A nanobody against a Paraburkholderia HAD domain-containing protein

The binder covers a patch of short helices and loops on its target, a HAD domain-containing protein from Paraburkholderia. The patch mixes charged and hydrophobic side chains with exposed backbone. The effects described here, structures and outcomes alike, are predictions from a structural model and have not been verified by experiment.

The target sequence is MRPTDRAVVFLGFDGVLHPVGVPAVDEAFRLIENPDLFVWRRILGRLLAPYPMIRIIVSSDWRRLFDDATLIRLLAPLATRFVGVVERAKRMGSAG

The starting binder, a nanobody, is QVQLAESGGGLVQPGGSLRLSCSASGGISDFFGVGWYRQAPGKQRELVASIAMFGSGKTNYADSVKGRFTISRDNVEKRVYLEMNNLKPEDTAVYYCNAVLRNRTYWGQGTQVTVSS

A model of the two together, with the target as the first chain:
Amino acid sequence: MRPTDRAVVFLGFDGVLHPVGVPAVDEAFRLIENPDLFVWRRILGRLLAPYPMIRIIVSSDWRRLFDDATLIRLLAPLATRFVGVVERAKRMGSAG
Amino acid sequence: QVQLAESGGGLVQPGGSLRLSCSASGGISDFFGVGWYRQAPGKQRELVASIAMFGSGKTNYADSVKGRFTISRDNVEKRVYLEMNNLKPEDTAVYYCNAVLRNRTYWGQGTQVTVSS
């Protein structure tokens, strides 16, 4: 059994694909055009290149904003690694 | 297909209060965000209040309603509420629930709020 045969990364977007605090939506939850969004996709692609077996499950709240087809496009160099989104995210952070 | 339903509208005197409720056929708690809009005759539809359905549930309010209106969510009953206090004739409008999920925007059919002496 290979140690990395079934490796999965749960990928957040904010602070991972772009800096924390980059504005993405307005008060009506409409997408804002912002060139600072997703600026780190290429860097992450290079970091994962040695590990083609690594798959991605999107855990970002962006999964509620966009359908799977759009999420795949936003991942671009990582698109073929996409296998899904987290379902029914539990809000456990404040209750611990 | 998601369907939004509003309730709680009606006729009220100035200074009165109403509570609007919004629900969705499959539940509303999985949405990205929910908002209340209103449209008075001859005016454009305007955002009144919004709430994120993720994280701490950040809220936003139009300046004209700050301090009088409160948006909240109830994950147990899967509803979003708009508490409207100290109502003014200027608040008279059809109020619409709006929700955003996975590239789609959903609208309810609206509920009339009339503030009149």
């Amino acid at each position: 059994m290979r140690p990395t045969d079934r490796a999965v990364v749960f990928l957040g977007f904010d602070g991972v694909l772009h800096p924390v605090g980059v504005p993405a939506v307005d008060e009506a939850f409409r997408l804002i055009e912002n060139p600072d969004l997703f600026v780190w996709r290429r860097i992450l692609g290079r970091l994962l290149a040695p590990y083609p077996m690594i798959r991605i499950i999107v855990s970002s709240d962006w999964r509620r904003l966009f359908d799977d087809a759009t999420l795949i496009r936003l991942l671009a160099p990582l698109a073929t690694r996409f296998v899904g989104v987290v379902e029914r995210a539990k809000r456990m952070g404040s209750a611990g | 297909q998601v369907q939004l339903a509003e309730s709680g509208g009606g006729l009220v005197q100035p200074g009165g209060s109403l509570r609007l409720s919004c629900s969705a056929s499959g539940g509303i708690s999985d949405f990205f965000g929910v908002g209340w809009y209103r449209q008075a005759p001859g005016k454009q539809r305007e955002l009144v209040a919004s709430i994120a359905m993720f994280g701490s549930g950040k809220t936003n309010y139009a300046d004209s309603v700050k301090g009088r209106f409160t948006i909240s969510r109830d994950n147990v009953e899967k509803r979003v509420y708009l508490e409207m206090n100290n109502l003014k004739p200027e608040d008279t409008a059809v109020y619409y629930c709006n929700a955003v999920l996975r590239n789609r925007t959903y609208w309810g059919q609206g509920t009339q709020v009339t503030v009149s002496s």

Residues are numbered sequentially along each chain, without an antibody numbering scheme. At the start, all three binding loops, CDR1, CDR2 and CDR3, meet the target's stretch from D61 to T70. Parts of the loops and framework also cover the target's E27 to F29.

The first candidate combines F to E at position 31 in CDR1 with A to M at position 52 and M to R at position 53 in CDR2. The binder's F31 and M53 make backbone hydrogen bonds with the target's R64, while A52 rests against its F29. Owing to these mutations, the predicted complex weakens greatly. The model cannot place the binder reliably, and no single mutation can be blamed.

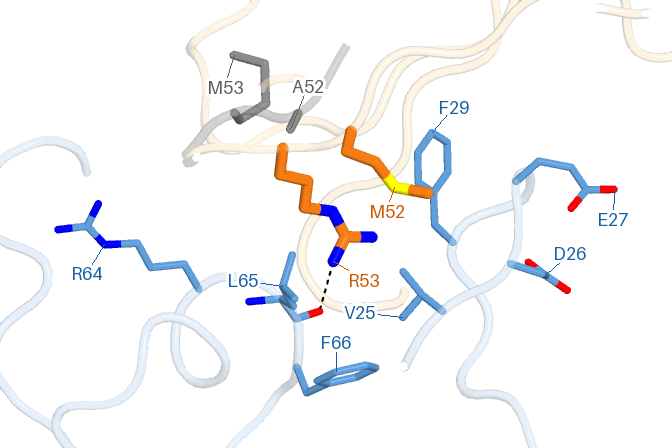
A52M and M53R near the target's F29, R64 and L65, with old side chains in gray, new ones in orange and target residues in blue. Here and below, any dashes link polar atoms that lie close in one sampled model; some don't hold up in repeat predictions, and the text doesn't count them.

Next comes G to L at position 33 in CDR1, where glycine only grazes the target's F29. In simulations of the complex, this variant is predicted to bind far less favorably than the starting design. No dependable binding arrangement emerges. There may be no room for leucine, or the loop may need glycine's flexibility.

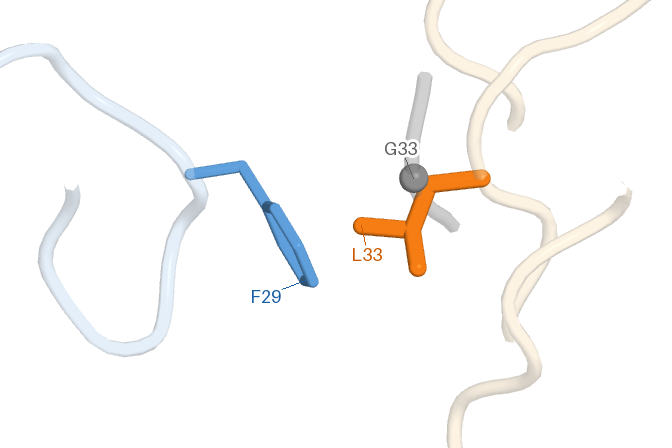
G33L beside the target's F29.

In CDR3, the next mutation is N to S at position 103. The asparagine lies against the target's F66 and D67 and hydrogen bonds to T70 and the backbones of L65 and D67. After this mutation, the binder is predicted to hold on more tightly, and it becomes the best design so far. Serine keeps the backbone bonds and trades the bond to T70 for one to the D67 side chain, though the binder's A52 loses its firm contact with the target's F29. A short hydroxyl side chain seems well placed to meet the aspartate.

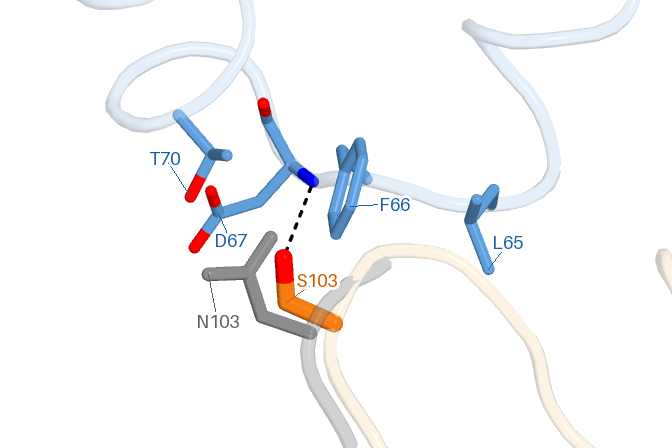
N103S with the target's L65, F66, D67 and T70.

The following candidate changes F to K at position 32 in CDR1, whose ring contacts the target's F29, D61, R64 and L65. Applied to this binder, the mutation is predicted to be highly detrimental to binding. The model finds no trustworthy placement. A positive charge may be unwelcome between the target's hydrophobic side chains and its R64.

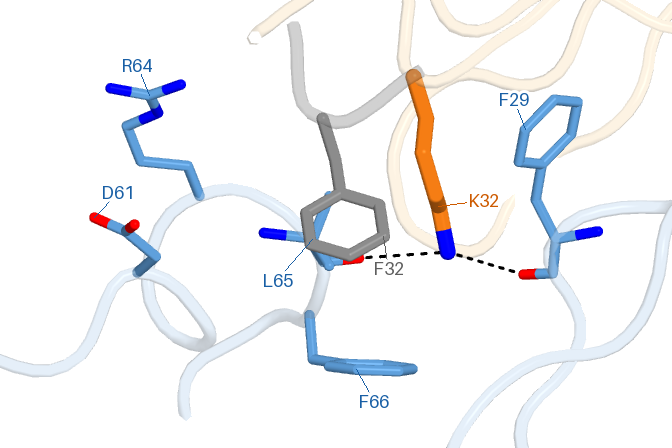
F32K among the target's F29, D61, R64 and L65.

Now take R to H at position 102 in CDR3. The arginine hydrogen bonds to the target's backbone from R63 to L65, lies along R64, F66 and D67, and forms a salt bridge with D68. This mutation lowers predicted affinity. Histidine keeps everything but the salt bridge, and the binder's V100 gains contact with the target's F29. Shorter and mostly uncharged, histidine is probably a poor partner for D68.

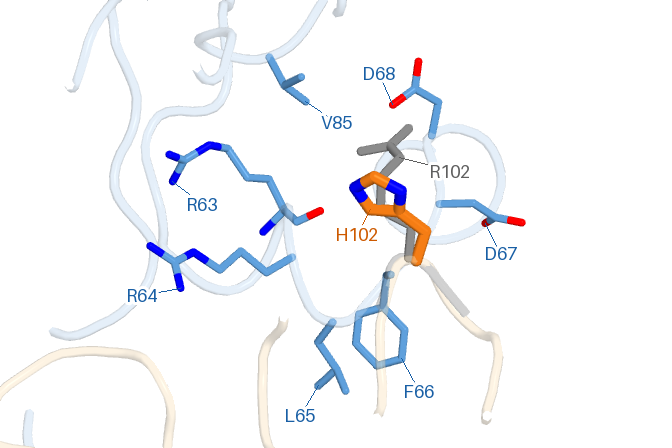
R102H beside the target's R63 to D68.

Another candidate joins F to G at position 32 and V to Y at position 34 in CDR1 with T to N at position 105 in CDR3. The binder's F32 contacts the target's F29, D61, R64 and L65, V34 just brushes F29, and T105 has no lasting contact. Owing to these mutations, the modelled complex strengthens, and all three are carried forward.

The new residues touch little: G32 skims the target's R64 and L65, Y34 still brushes F29, and N105 stays clear. Elsewhere, the binder's D30 gains a salt bridge with the target's R64 and its F54 reaches L65, while its R102 loses side-chain contact with R64 and F66. The loops may have settled differently, but no mutation can be credited alone.

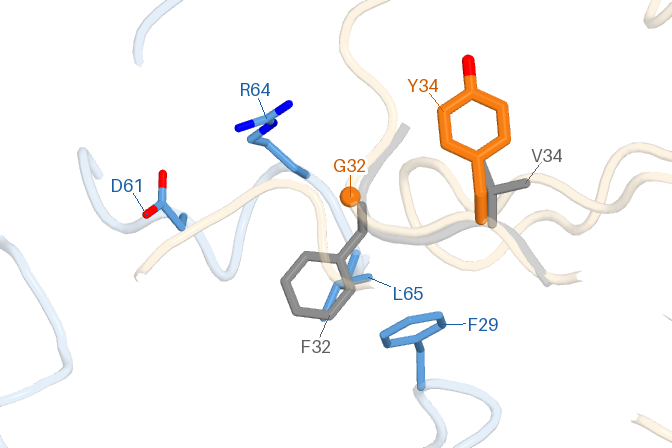
F32G and V34Y with the target's F29, D61, R64 and L65.

The next candidate has S to Y at position 103, where serine hydrogen bonds to the target's L65 backbone and to both the backbone and side chain of D67. In simulations, it is predicted to bind less favorably than the best design so far. Tyrosine lies against F66 and D67 and keeps the L65 bond, but the bonds to D67 vanish, as does the backbone bond from the binder's R102 to L65. The ring is probably too bulky to preserve this close pairing.

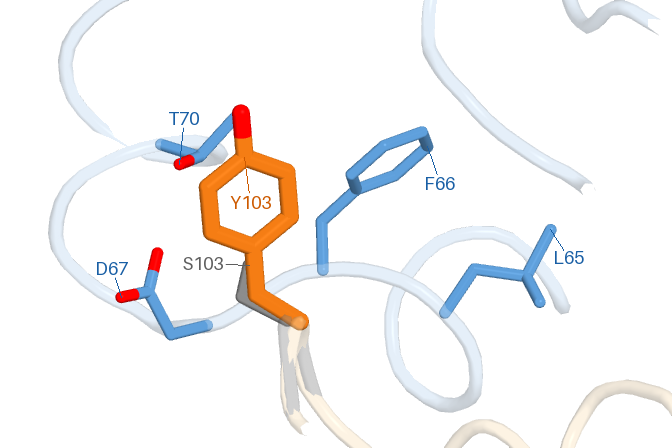
S103Y with the target's L65, F66, D67 and T70.

Its neighbor changes next, R to Y at position 102. The arginine bonds to the target's backbone from R63 to L65, touches D67 and pairs with D68. After this mutation, the binder is expected to hold on more loosely than the best design so far. Tyrosine contacts R63, R64 and D67 but keeps a backbone bond only to R64. As with histidine, the salt bridge disappears, suggesting that a long, positive side chain matters here.

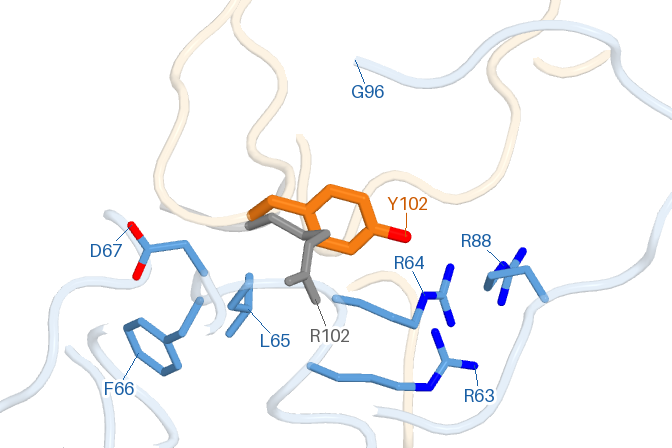
R102Y near the target's R63 to D67 and R88.

Back in CDR1 comes D to M at position 30. The aspartate makes a salt bridge and a backbone hydrogen bond with the target's R64 and touches its R88. The mutation is predicted to be roughly neutral for binding and is not kept. Methionine scarcely reaches R64, and the binder's F31 loses its bond there, while its V100 gains contact with the target's F29. The salt bridge looks dispensable, perhaps because water competes for it.

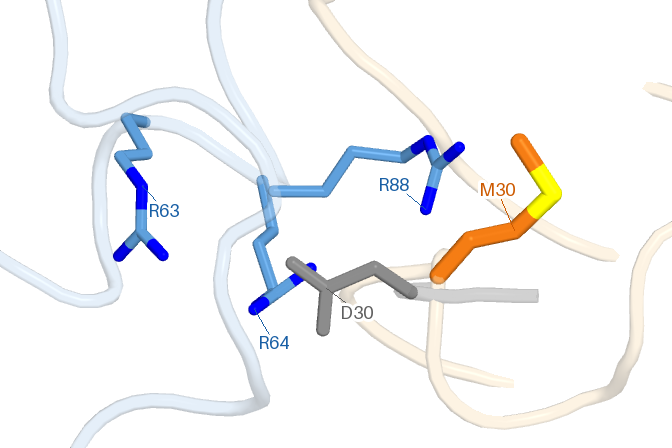
D30M near the target's R63, R64 and R88.

The same aspartate, paired with the target's R64 and touching R88, now undergoes D to E at position 30. This leaves predicted affinity about unchanged, so aspartate stays. Glutamate forms its salt bridge with R88 instead, and the binder's V100 again meets the target's F29. The position appears tolerant of different side chains.

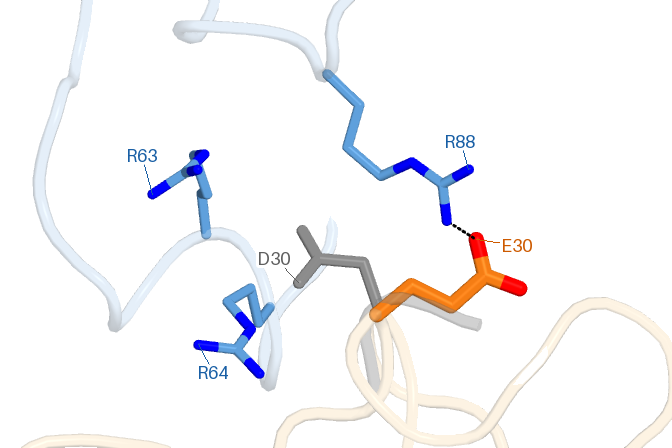
D30E near the target's R63, R64 and R88.

In CDR2, the next mutation is S to D at position 50. The serine hydrogen bonds to the backbone of the target's E27 and sits against F29. Owing to this mutation, the computed complex weakens sharply. No reliable arrangement is found. Aspartate lacks serine's hydroxyl donor and would put negative charge beside a glutamate and a hydrophobic ring, which may explain the loss.

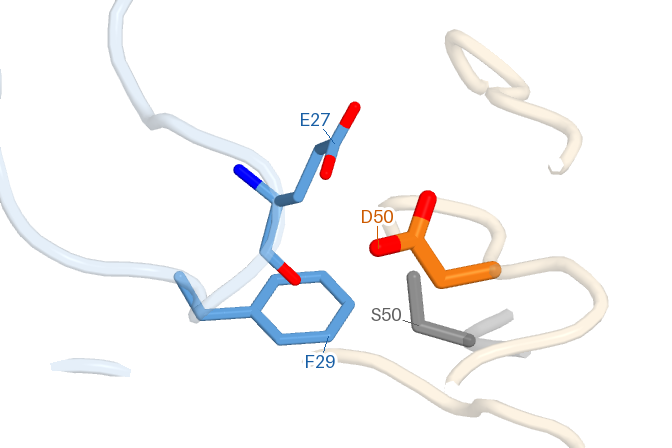
S50D beside the target's E27 and F29.

Nearby comes A to L at position 52, where alanine now makes only glancing contact with the target's F29. In simulations, this variant is predicted to bind more favorably, and it becomes the best design so far. Leucine rests firmly against F29, the binder's G32 gains a backbone hydrogen bond to the target's R64, and its F54 reaches the target's W62. The larger hydrophobic side chain probably fills a gap and helps seat the loops.

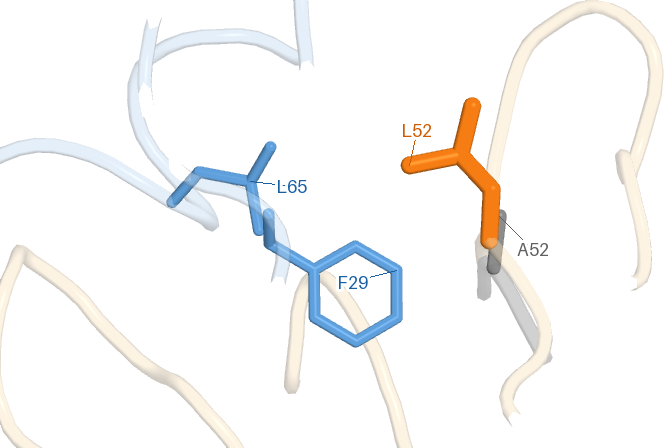
A52L with the target's F29 and L65.

The following candidate changes G to R at position 32, where glycine pairs backbone to backbone with the target's R64. After this mutation, the binder is predicted to hold on far more loosely than the best design so far. Arginine touches R64 and forms a salt bridge with the target's D61. However, the backbone bonds from binder positions 30, 31 and 32 to R64 all disappear, along with D30's salt bridge to the target's R63. As with lysine, a long, positive side chain seems to disrupt the fit.

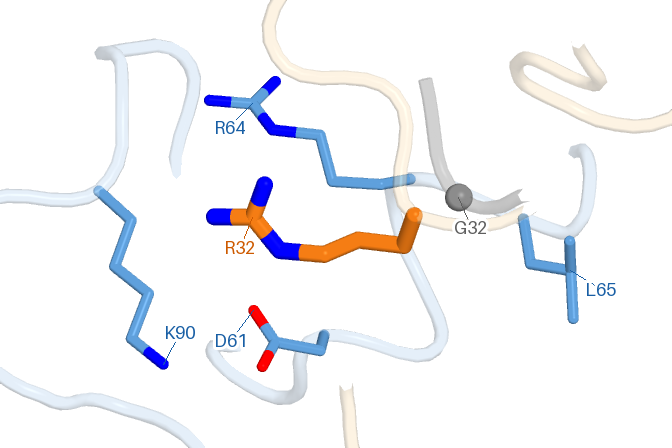
G32R with the target's D61, R64 and L65.

Next is I to L at position 28, a CDR1 residue without persistent target contact. The mutation is predicted to be about neutral for binding and is left behind. Leucine also stays clear of the target, which probably explains the indifference.

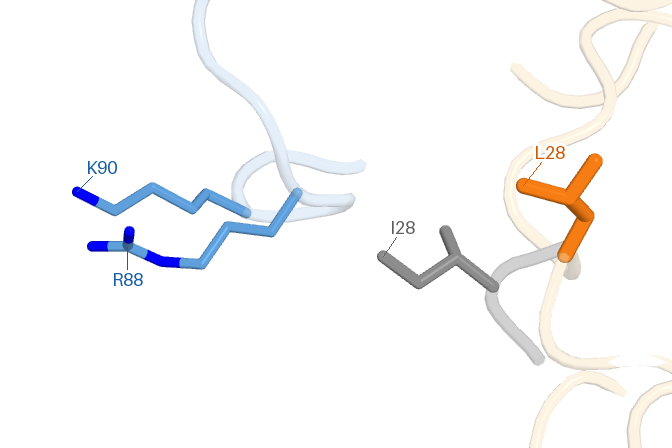
I28L with the target's R88 and K90.

Beside it comes G to S at position 27, likewise without a stable contact. This keeps computed affinity roughly unchanged, and glycine remains. Serine finds no steady partner on the target either.

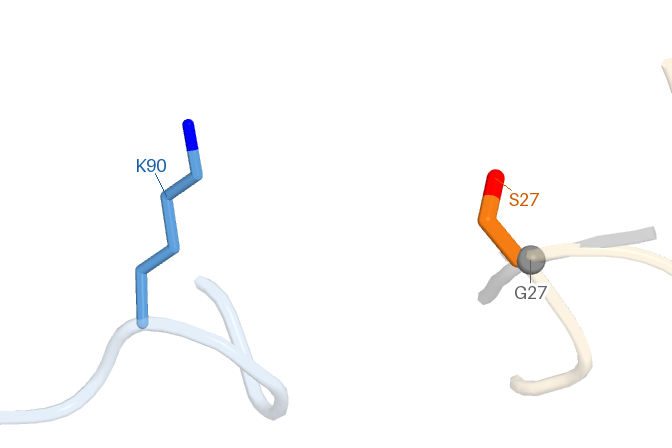
G27S with the target's K90.

Another candidate has L to F at position 52, replacing the leucine that rests against the target's F29. Owing to this mutation, the predicted complex weakens. The ring touches both V25 and F29 on the target, but the binder's D30 loses its salt bridge with the target's R63, and its F54 loses contact with W62. Phenylalanine may overfill the space and shift the neighboring residues.

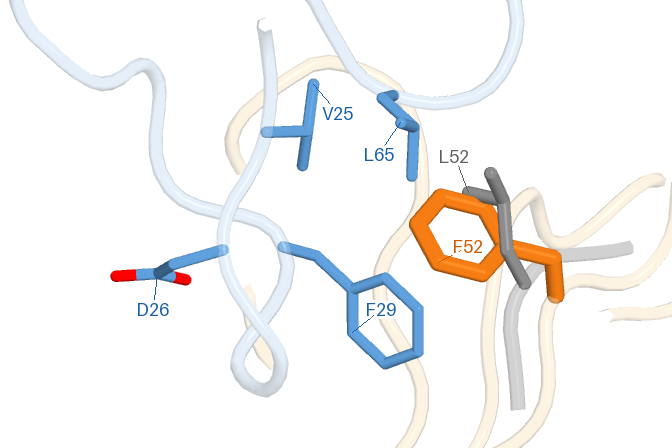
L52F with the target's V25, D26, F29 and L65.

Now consider F to N at position 54 in CDR2, whose ring lies against the target's D61, W62 and L65. In simulations, this variant is expected to bind far less favorably than the best design so far. The model cannot settle on a placement. A small, polar asparagine probably cannot cover the hydrophobic surface of W62 and L65.

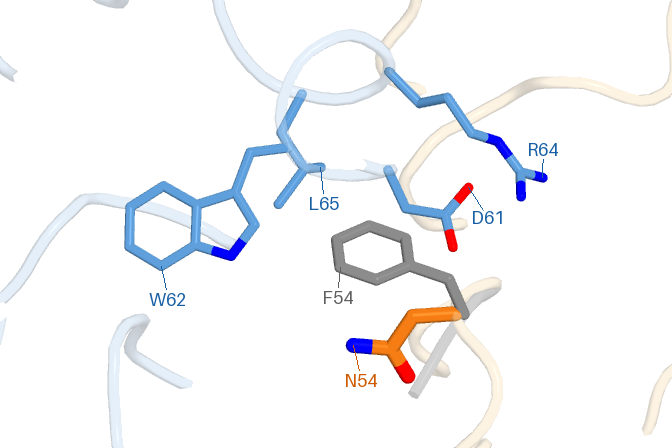
F54N, laid onto the earlier design's pose, with the target's D61, W62, R64 and L65.

The next candidate combines G to F at position 32, L to R at position 52 and S to N at position 103. The old residues respectively bond to the target's R64 backbone, rest against F29, and bond to L65 and D67. After these mutations, the binder is expected to hold on more loosely than the best design so far.

The restored F32 contacts the target's F29, R64 and L65, R52 still touches F29, and N103 bonds to T70 instead of the D67 side chain. Despite some added contacts elsewhere, CDR1 loses its backbone bonds to R64 and its salt bridge to R63. That may explain the decline, though the mutations cannot be separated.

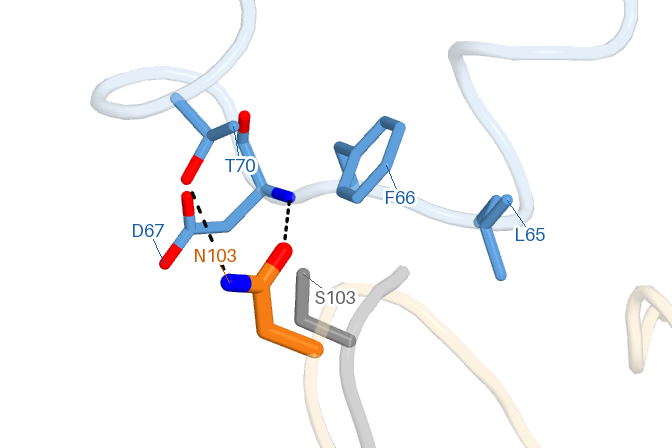
S103N with the target's L65, F66, D67 and T70.

The best design overall is the one reached with A to L at position 52, which also carries F32G, V34Y, N103S and T105N. It is predicted to bind far better than the start, although confidence in its modelled interface is only moderate.

Its sequence is QVQLAESGGGLVQPGGSLRLSCSASGGISDFGGYGWYRQAPGKQRELVASILMFGSGKTNYADSVKGRFTISRDNVEKRVYLEMNNLKPEDTAVYYCNAVLRSRNYWGQGTQVTVSS

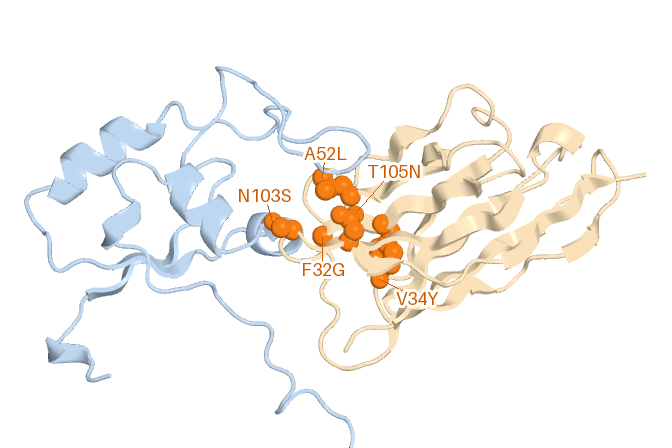
The whole final complex, with the target in pale blue, the binder in pale orange and side chains that differ from the start as orange spheres.

The predictions favor a binder that hydrogen bonds closely to the target's backbone around R64 to D67, using positions 30 to 32, 53, 102 and 103. In CDR3, they favor arginine at 102 to pair with the target's D68 and a small serine at 103 to meet D67. In CDR2, they favor serine at 50 for the target's E27 backbone, a medium-sized hydrophobic leucine at 52 against F29, and phenylalanine at 54 over W62 and L65. In CDR1, they favor glycine at 33 and probably at 32, although that glycine arrived with other mutations.

Positions 27, 28 and 30 tolerate the replacements tried. The predictions argue against positive charge at 32, bulk at 33, negative charge at 50, aromatic rings at 52, 102 or 103, and a small polar residue at 54.